Mutations in a minibinder against a HigA antidote protein

The target was a bacterial addiction module antidote protein of the HigA family.

Target sequence: MKKKLLNVHPGELLREEFLTPLGITAYRLAKGARLPHQRVNEILKERRGITAETDLHLCAYLGLEPGYWLRAQLAYDLREAINTIGPKVKASIKPLQAA

Starting binder sequence: SNMSYFSAFEIILFGQLRKQLYQFSEEAARFWEEVHAELMRALEEDDEEGIKRAFSKIADFFREKGLPLSRDQIAFLRKYAGPGVRESDYPIL

All structures were predicted, and every effect on binding was computed from them rather than measured.

The first trial, S4G, was favored by the calculation. In a loop near the binder's N-terminus, Ser4 had only grazed target Phe18 and Leu64, and glycine did the same, so the contacts did not explain the gain. Glycine may have let the loop adopt a more comfortable backbone shape. This variant became the incumbent, the design on which the next mutation was made and against which it was judged.

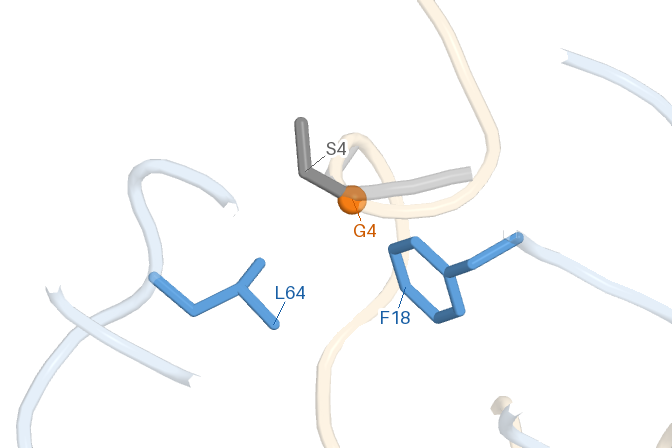
S4G beside target Phe18 and Leu64, with the old side chain in gray, the new in orange and target residues in blue. These views use one predicted model apiece and draw its polar contacts as dashes; the text follows the consensus of the predictions, so the two can differ.

M40L, in the binder's second helix, was predicted to strengthen binding and was kept. Leucine rested against target Pro21 as methionine had, while binder Met3 lost its contact with target Phe18. The less flexible leucine may have covered the proline ring at a smaller cost in ordering.

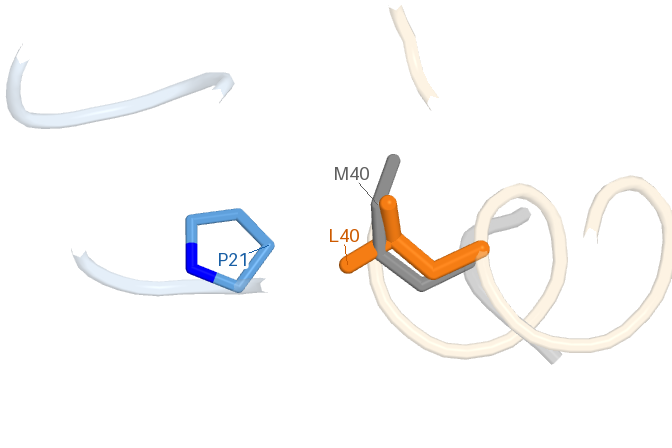
M40L next to target Pro21.

G15W was strongly disfavored by the calculation and was dropped. Gly15, in the binder's first helix, had lightly brushed target Val8 and Leu13, but with tryptophan the complex could not be modelled reliably. The helix probably lay too close to the target there to admit a large ring.

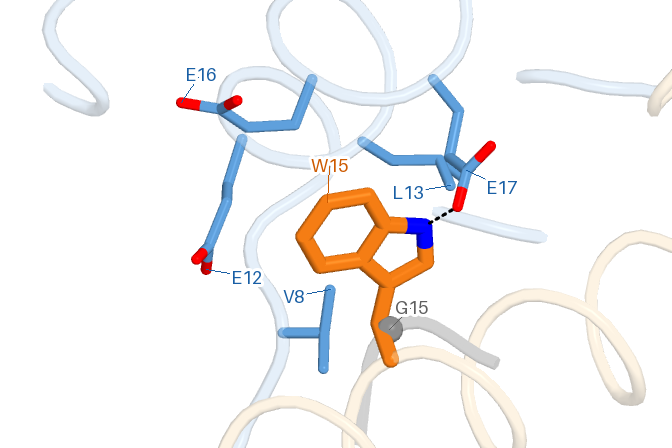
G15W with target Val8, Glu12, Leu13, Glu16 and Glu17.

The pair G15L and H36I was far inferior to the incumbent by the score. Again no dependable binding arrangement emerged. Leucine may have crowded target Val8 and Leu13, and isoleucine could not make the hydrogen bond from His36, in the binder's second helix, to target Glu17. This trial could not separate the two effects.

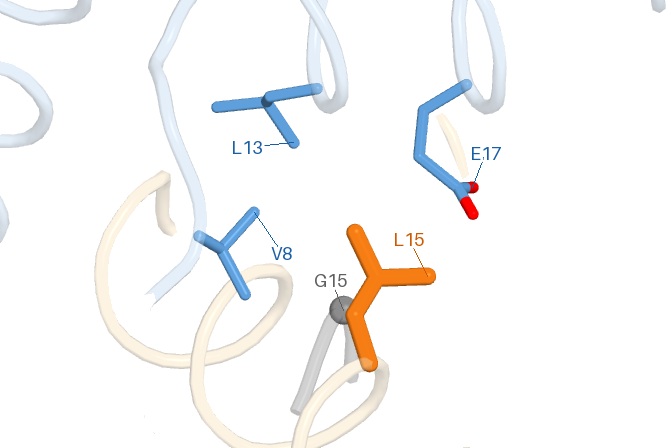
G15L with target Val8, Leu13 and Glu17.

R18A was predicted to weaken binding. From the binder's first helix, Arg18 had formed salt bridges with target Glu12 and Glu16 and lain against the latter. Alanine made no lasting contact, presumably leaving this acidic patch short of a positive partner.

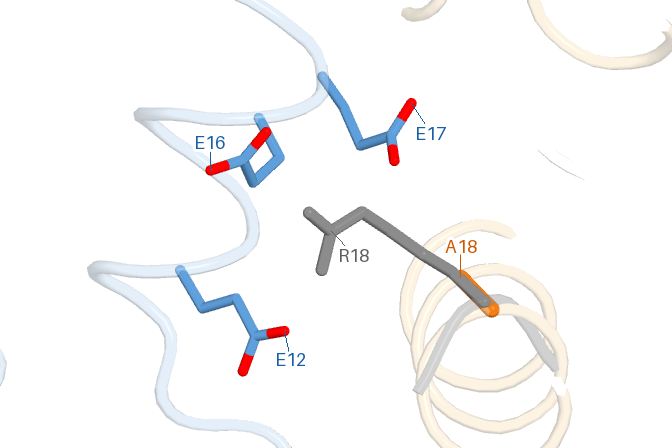
R18A opposite target Glu12, Glu16 and Glu17.

On its own, H36I was predicted to destabilize the complex. The hydrogen bond to target Glu17 disappeared, and isoleucine found no consistent contact in its place. Gains elsewhere, including a salt bridge from binder Arg18 to that glutamate, apparently did not compensate. The penalty was milder than with G15L present, suggesting that the leucine had added harm of its own.

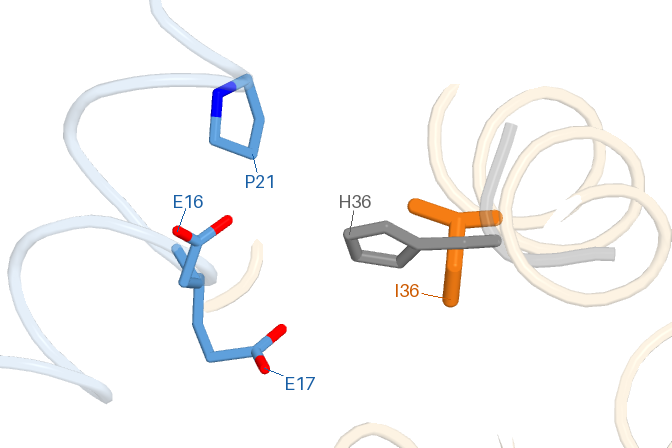
H36I near target Glu16, Glu17 and Pro21.

The calculation disfavored N2V combined with I11L. In the binder's first helix, Ile11 had leaned on target Glu17 and Tyr68, and leucine also reached Leu13, Phe18 and Trp69. Binder loop position 2 stayed at the fringe of the interface, while neighboring Met3 traded target Glu17 for Phe18 and Leu62. The broader packing did not explain the loss, which could not be assigned to either mutation.

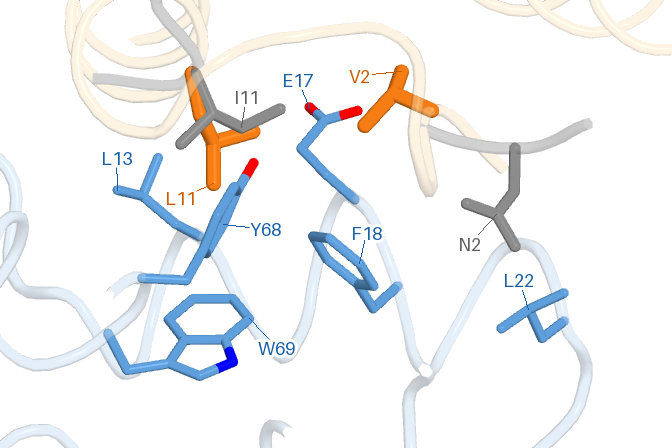
I11L and N2V with target Leu13, Glu17, Phe18, Leu22, Tyr68 and Trp69.

F14S was predicted to weaken binding greatly. The ring of Phe14, in the binder's first helix, had lain against target Glu17, whereas serine hydrogen-bonded to it. Binder Ile11 also gained target Leu13 and lost Tyr68. A small polar contact, competing with water, was probably a poor exchange for the surface the ring had covered.

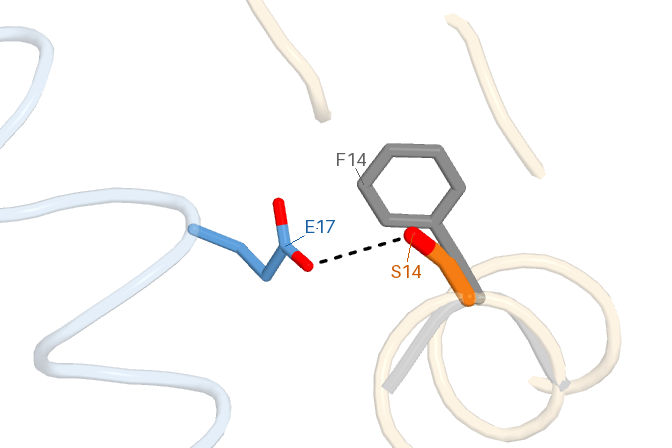
F14S beside target Glu17.

Together, H36Q and S70V were strongly disfavored by the calculation. Glutamine kept a hydrogen bond to target Glu17 and added one to the backbone of Glu16. In a binder loop, Ser70 had sat against target Leu5, which valine only skimmed. Either mutation could have caused the drop, and the extra hydrogen bond did not prevent it.

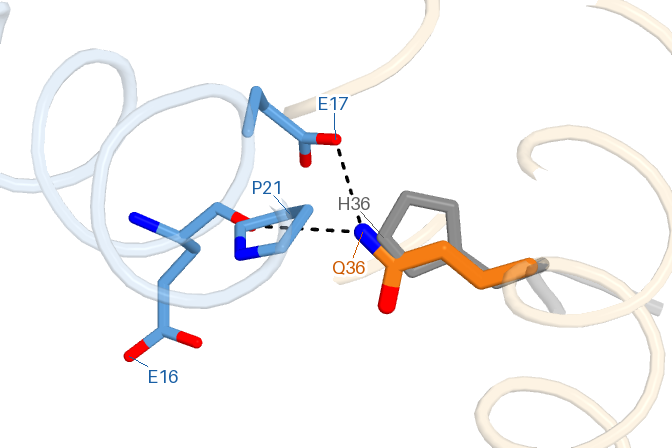
H36Q with target Glu16, Glu17 and Pro21.

Q23R was about level with the incumbent by the score and was not adopted. At this site in the binder's first helix, both side chains rested on target Leu6, suggesting that their carbon stems mattered more than their tips. A new hydrogen bond from binder Lys19 to the backbone of target Asn7 brought no evident benefit.

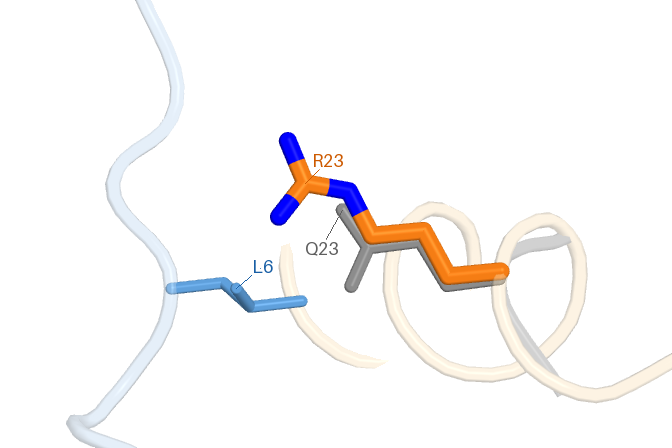
Q23R next to target Leu6.

K19M was predicted to destabilize the complex severely. Lys19, in the binder's first helix, had lain along target Leu6 and formed a salt bridge with Glu12. With methionine, the binder could not be placed with any certainty. Since methionine is also long but uncharged, the missing positive charge was the likely cause.

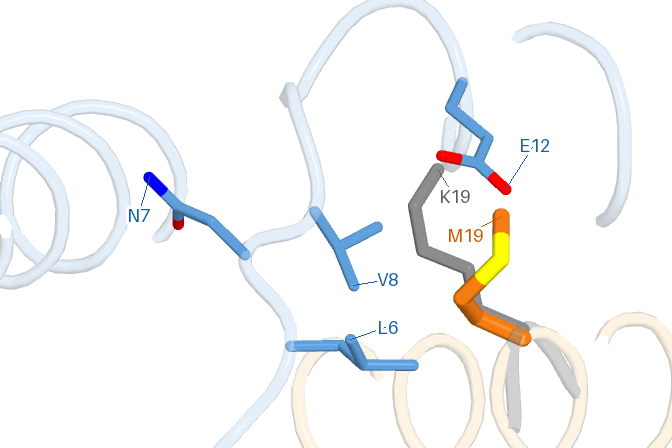
K19M laid onto the earlier design's pose, with target Leu6, Asn7, Val8 and Glu12.

By the score, H36N was far inferior to the incumbent. Asparagine lost histidine's hydrogen bond to target Glu17 and made no other persistent contact, although binder Lys19 gained a bond to the backbone of target Asn7. Asparagine can donate hydrogen bonds, but it was probably too short to reach.

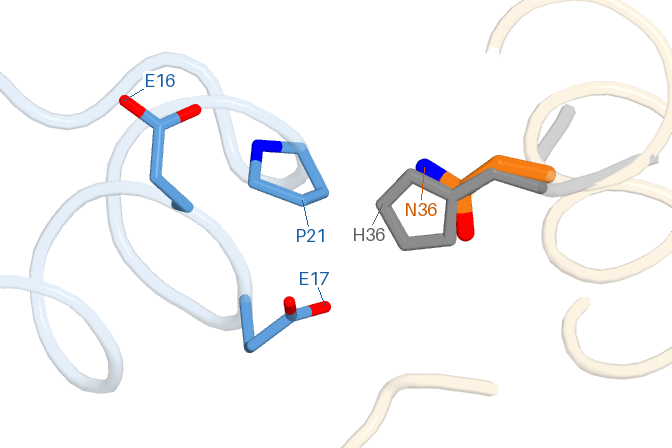
H36N near target Glu16, Glu17 and Pro21.

The calculation heavily disfavored A8L. Ala8, in the binder's first helix, had fitted against target Tyr68, and leucine extended to Arg71 and Ala72 as well. However, binder Phe6 lost its backbone hydrogen bond to target Tyr68, and binder Ile11 left target Glu17 and Tyr68 for Leu13. The added bulk seemed to have pushed its neighbors out of position.

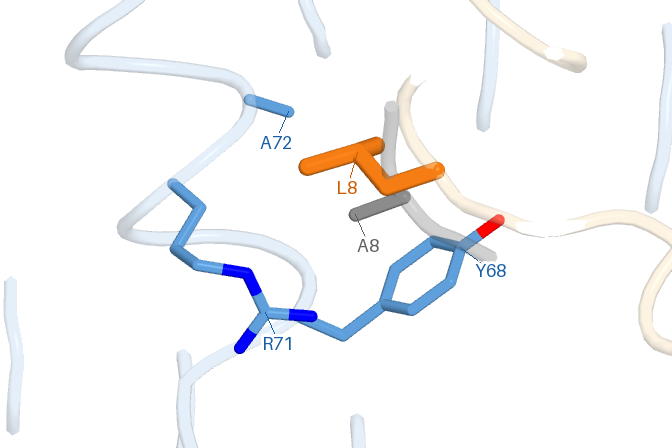
A8L with target Tyr68, Arg71 and Ala72.

I11L with I12V was predicted to stabilize the complex, and both joined S4G and M40L in the incumbent. In the binder's first helix, Leu11 kept target Glu17 and Tyr68 and added Leu13 and Trp69, while Val12 kept target Ala72 and added Ala75. Binder Met3 regained target Phe18, and binder Gln16 hydrogen-bonded to the backbone of target Leu6. The reshaped pair may have fitted this largely nonpolar surface more closely. Neither mutation was tested alone, and I11L had been disfavored alongside N2V, so the credit belonged to the combination.

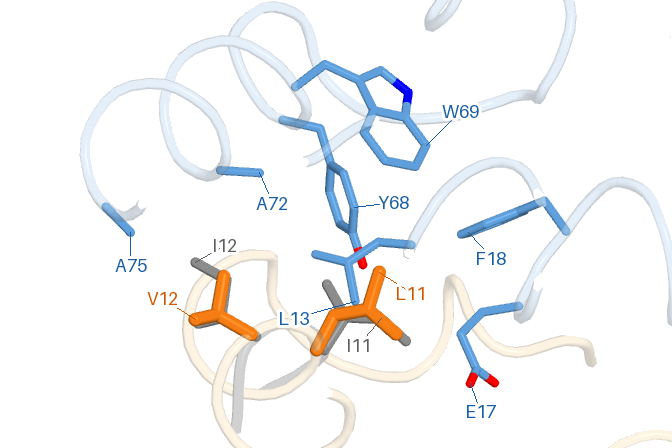
I11L and I12V with target Leu13, Glu17, Phe18, Tyr68, Trp69, Ala72 and Ala75.

Repeated on the new incumbent, H36N was predicted to weaken binding. The hydrogen bond to target Glu17 vanished again, and binder Leu40 also came away from target Pro21. The penalty was smaller than before, but again consistent with asparagine lacking the reach.

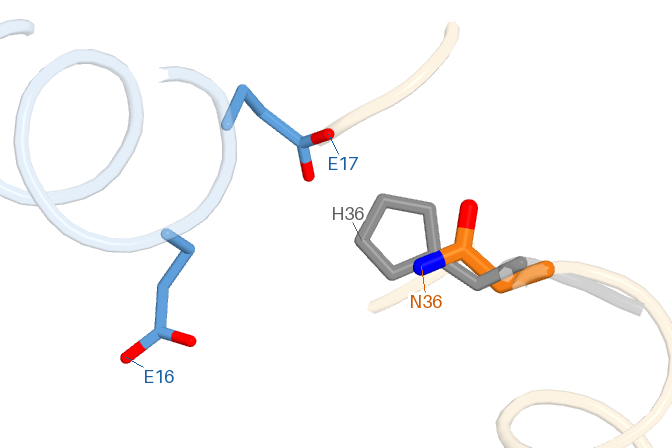
H36N beside target Glu16 and Glu17.

F6W, in the binder's N-terminal loop, was much inferior by the score. Its backbone hydrogen bond to target Tyr68 survived. Among other shifts, binder Met3 moved from target Glu17 to Leu22, and binder Gln16 lost its bond to the backbone of target Leu6. The larger ring may have disturbed the binder's seating, but the contacts did not clearly account for so large a loss.

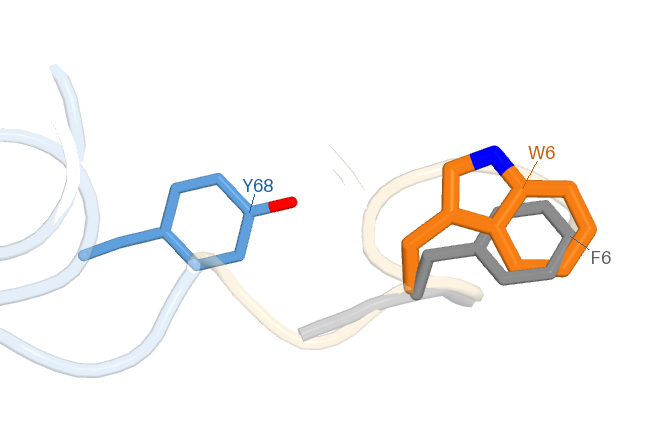
F6W next to target Tyr68.

S56A left predicted binding essentially unchanged. Neither serine nor alanine at this site in the binder's third helix engaged the target consistently, and the incumbent stayed.

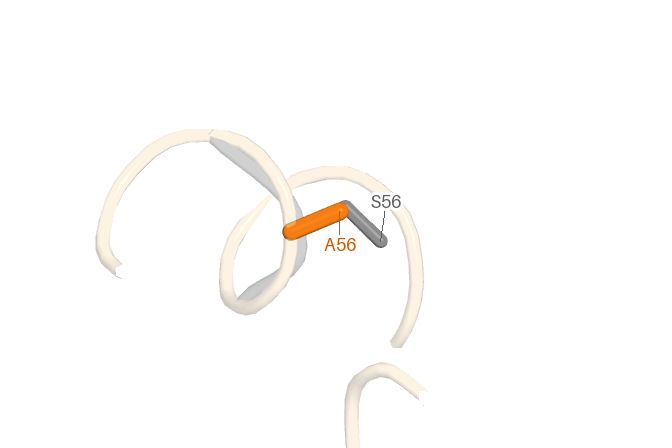
S56A, with no target residue close enough to draw.

E33D was neither favored nor disfavored by the calculation and was not kept. It shortened an acidic side chain in the binder's second helix that had no sustained contact with the target before or after.

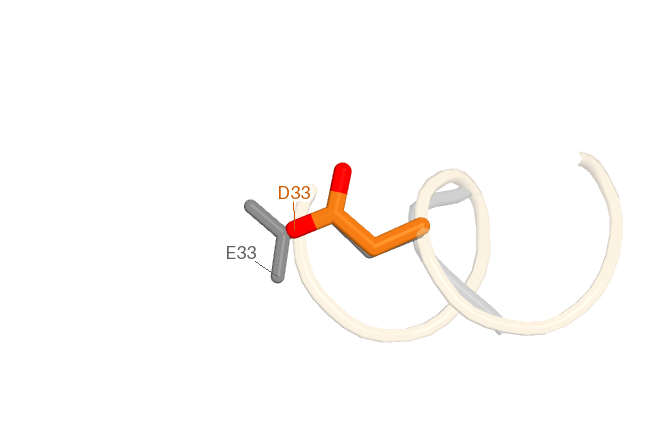
E33D, with no target residue near enough to show.

The best design carried S4G, I11L, I12V and M40L. It was far superior to the starting binder by the score, and its interface was predicted with confidence.

Final binder sequence: SNMGYFSAFELVLFGQLRKQLYQFSEEAARFWEEVHAELLRALEEDDEEGIKRAFSKIADFFREKGLPLSRDQIAFLRKYAGPGVRESDYPIL

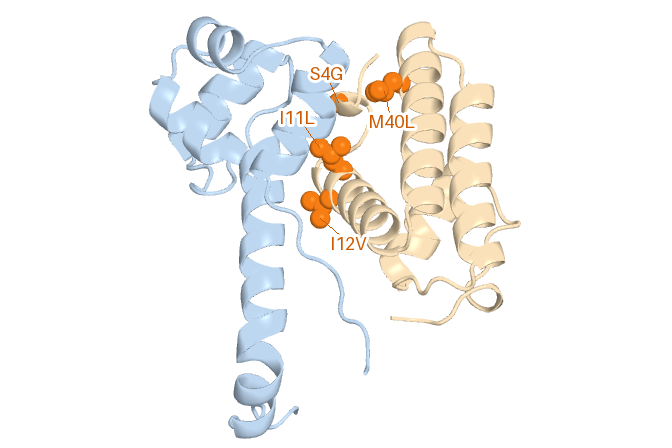
The whole final complex, with the target pale blue, the binder pale orange and side chains that differ from the start as orange spheres.

Overall, the predictions favored a binder whose first helix matched both the nonpolar and the acidic parts of the target. Binder Leu11 and Val12 together suited the surface formed by target Leu13, Tyr68, Trp69, Ala72 and Ala75. Long, positive side chains at binder positions 18 and 19 complemented target Glu12 and Glu16. Target Glu17 was best served by the ring of binder Phe14 and a hydrogen bond from binder His36, for which neither isoleucine nor asparagine could stand in. At the edges, the calculation preferred glycine at binder position 4 and leucine at position 40, against target Pro21.

The predictions argued against adding bulk at binder Phe6, Ala8 or Gly15, removing the charge of Arg18 or Lys19, or trading Phe14 for a small polar residue. The mutations tried at binder positions 23, 33 and 56 made little difference. Several disfavored variants gained packing or hydrogen bonds, so a new contact alone was a poor guide to predicted binding.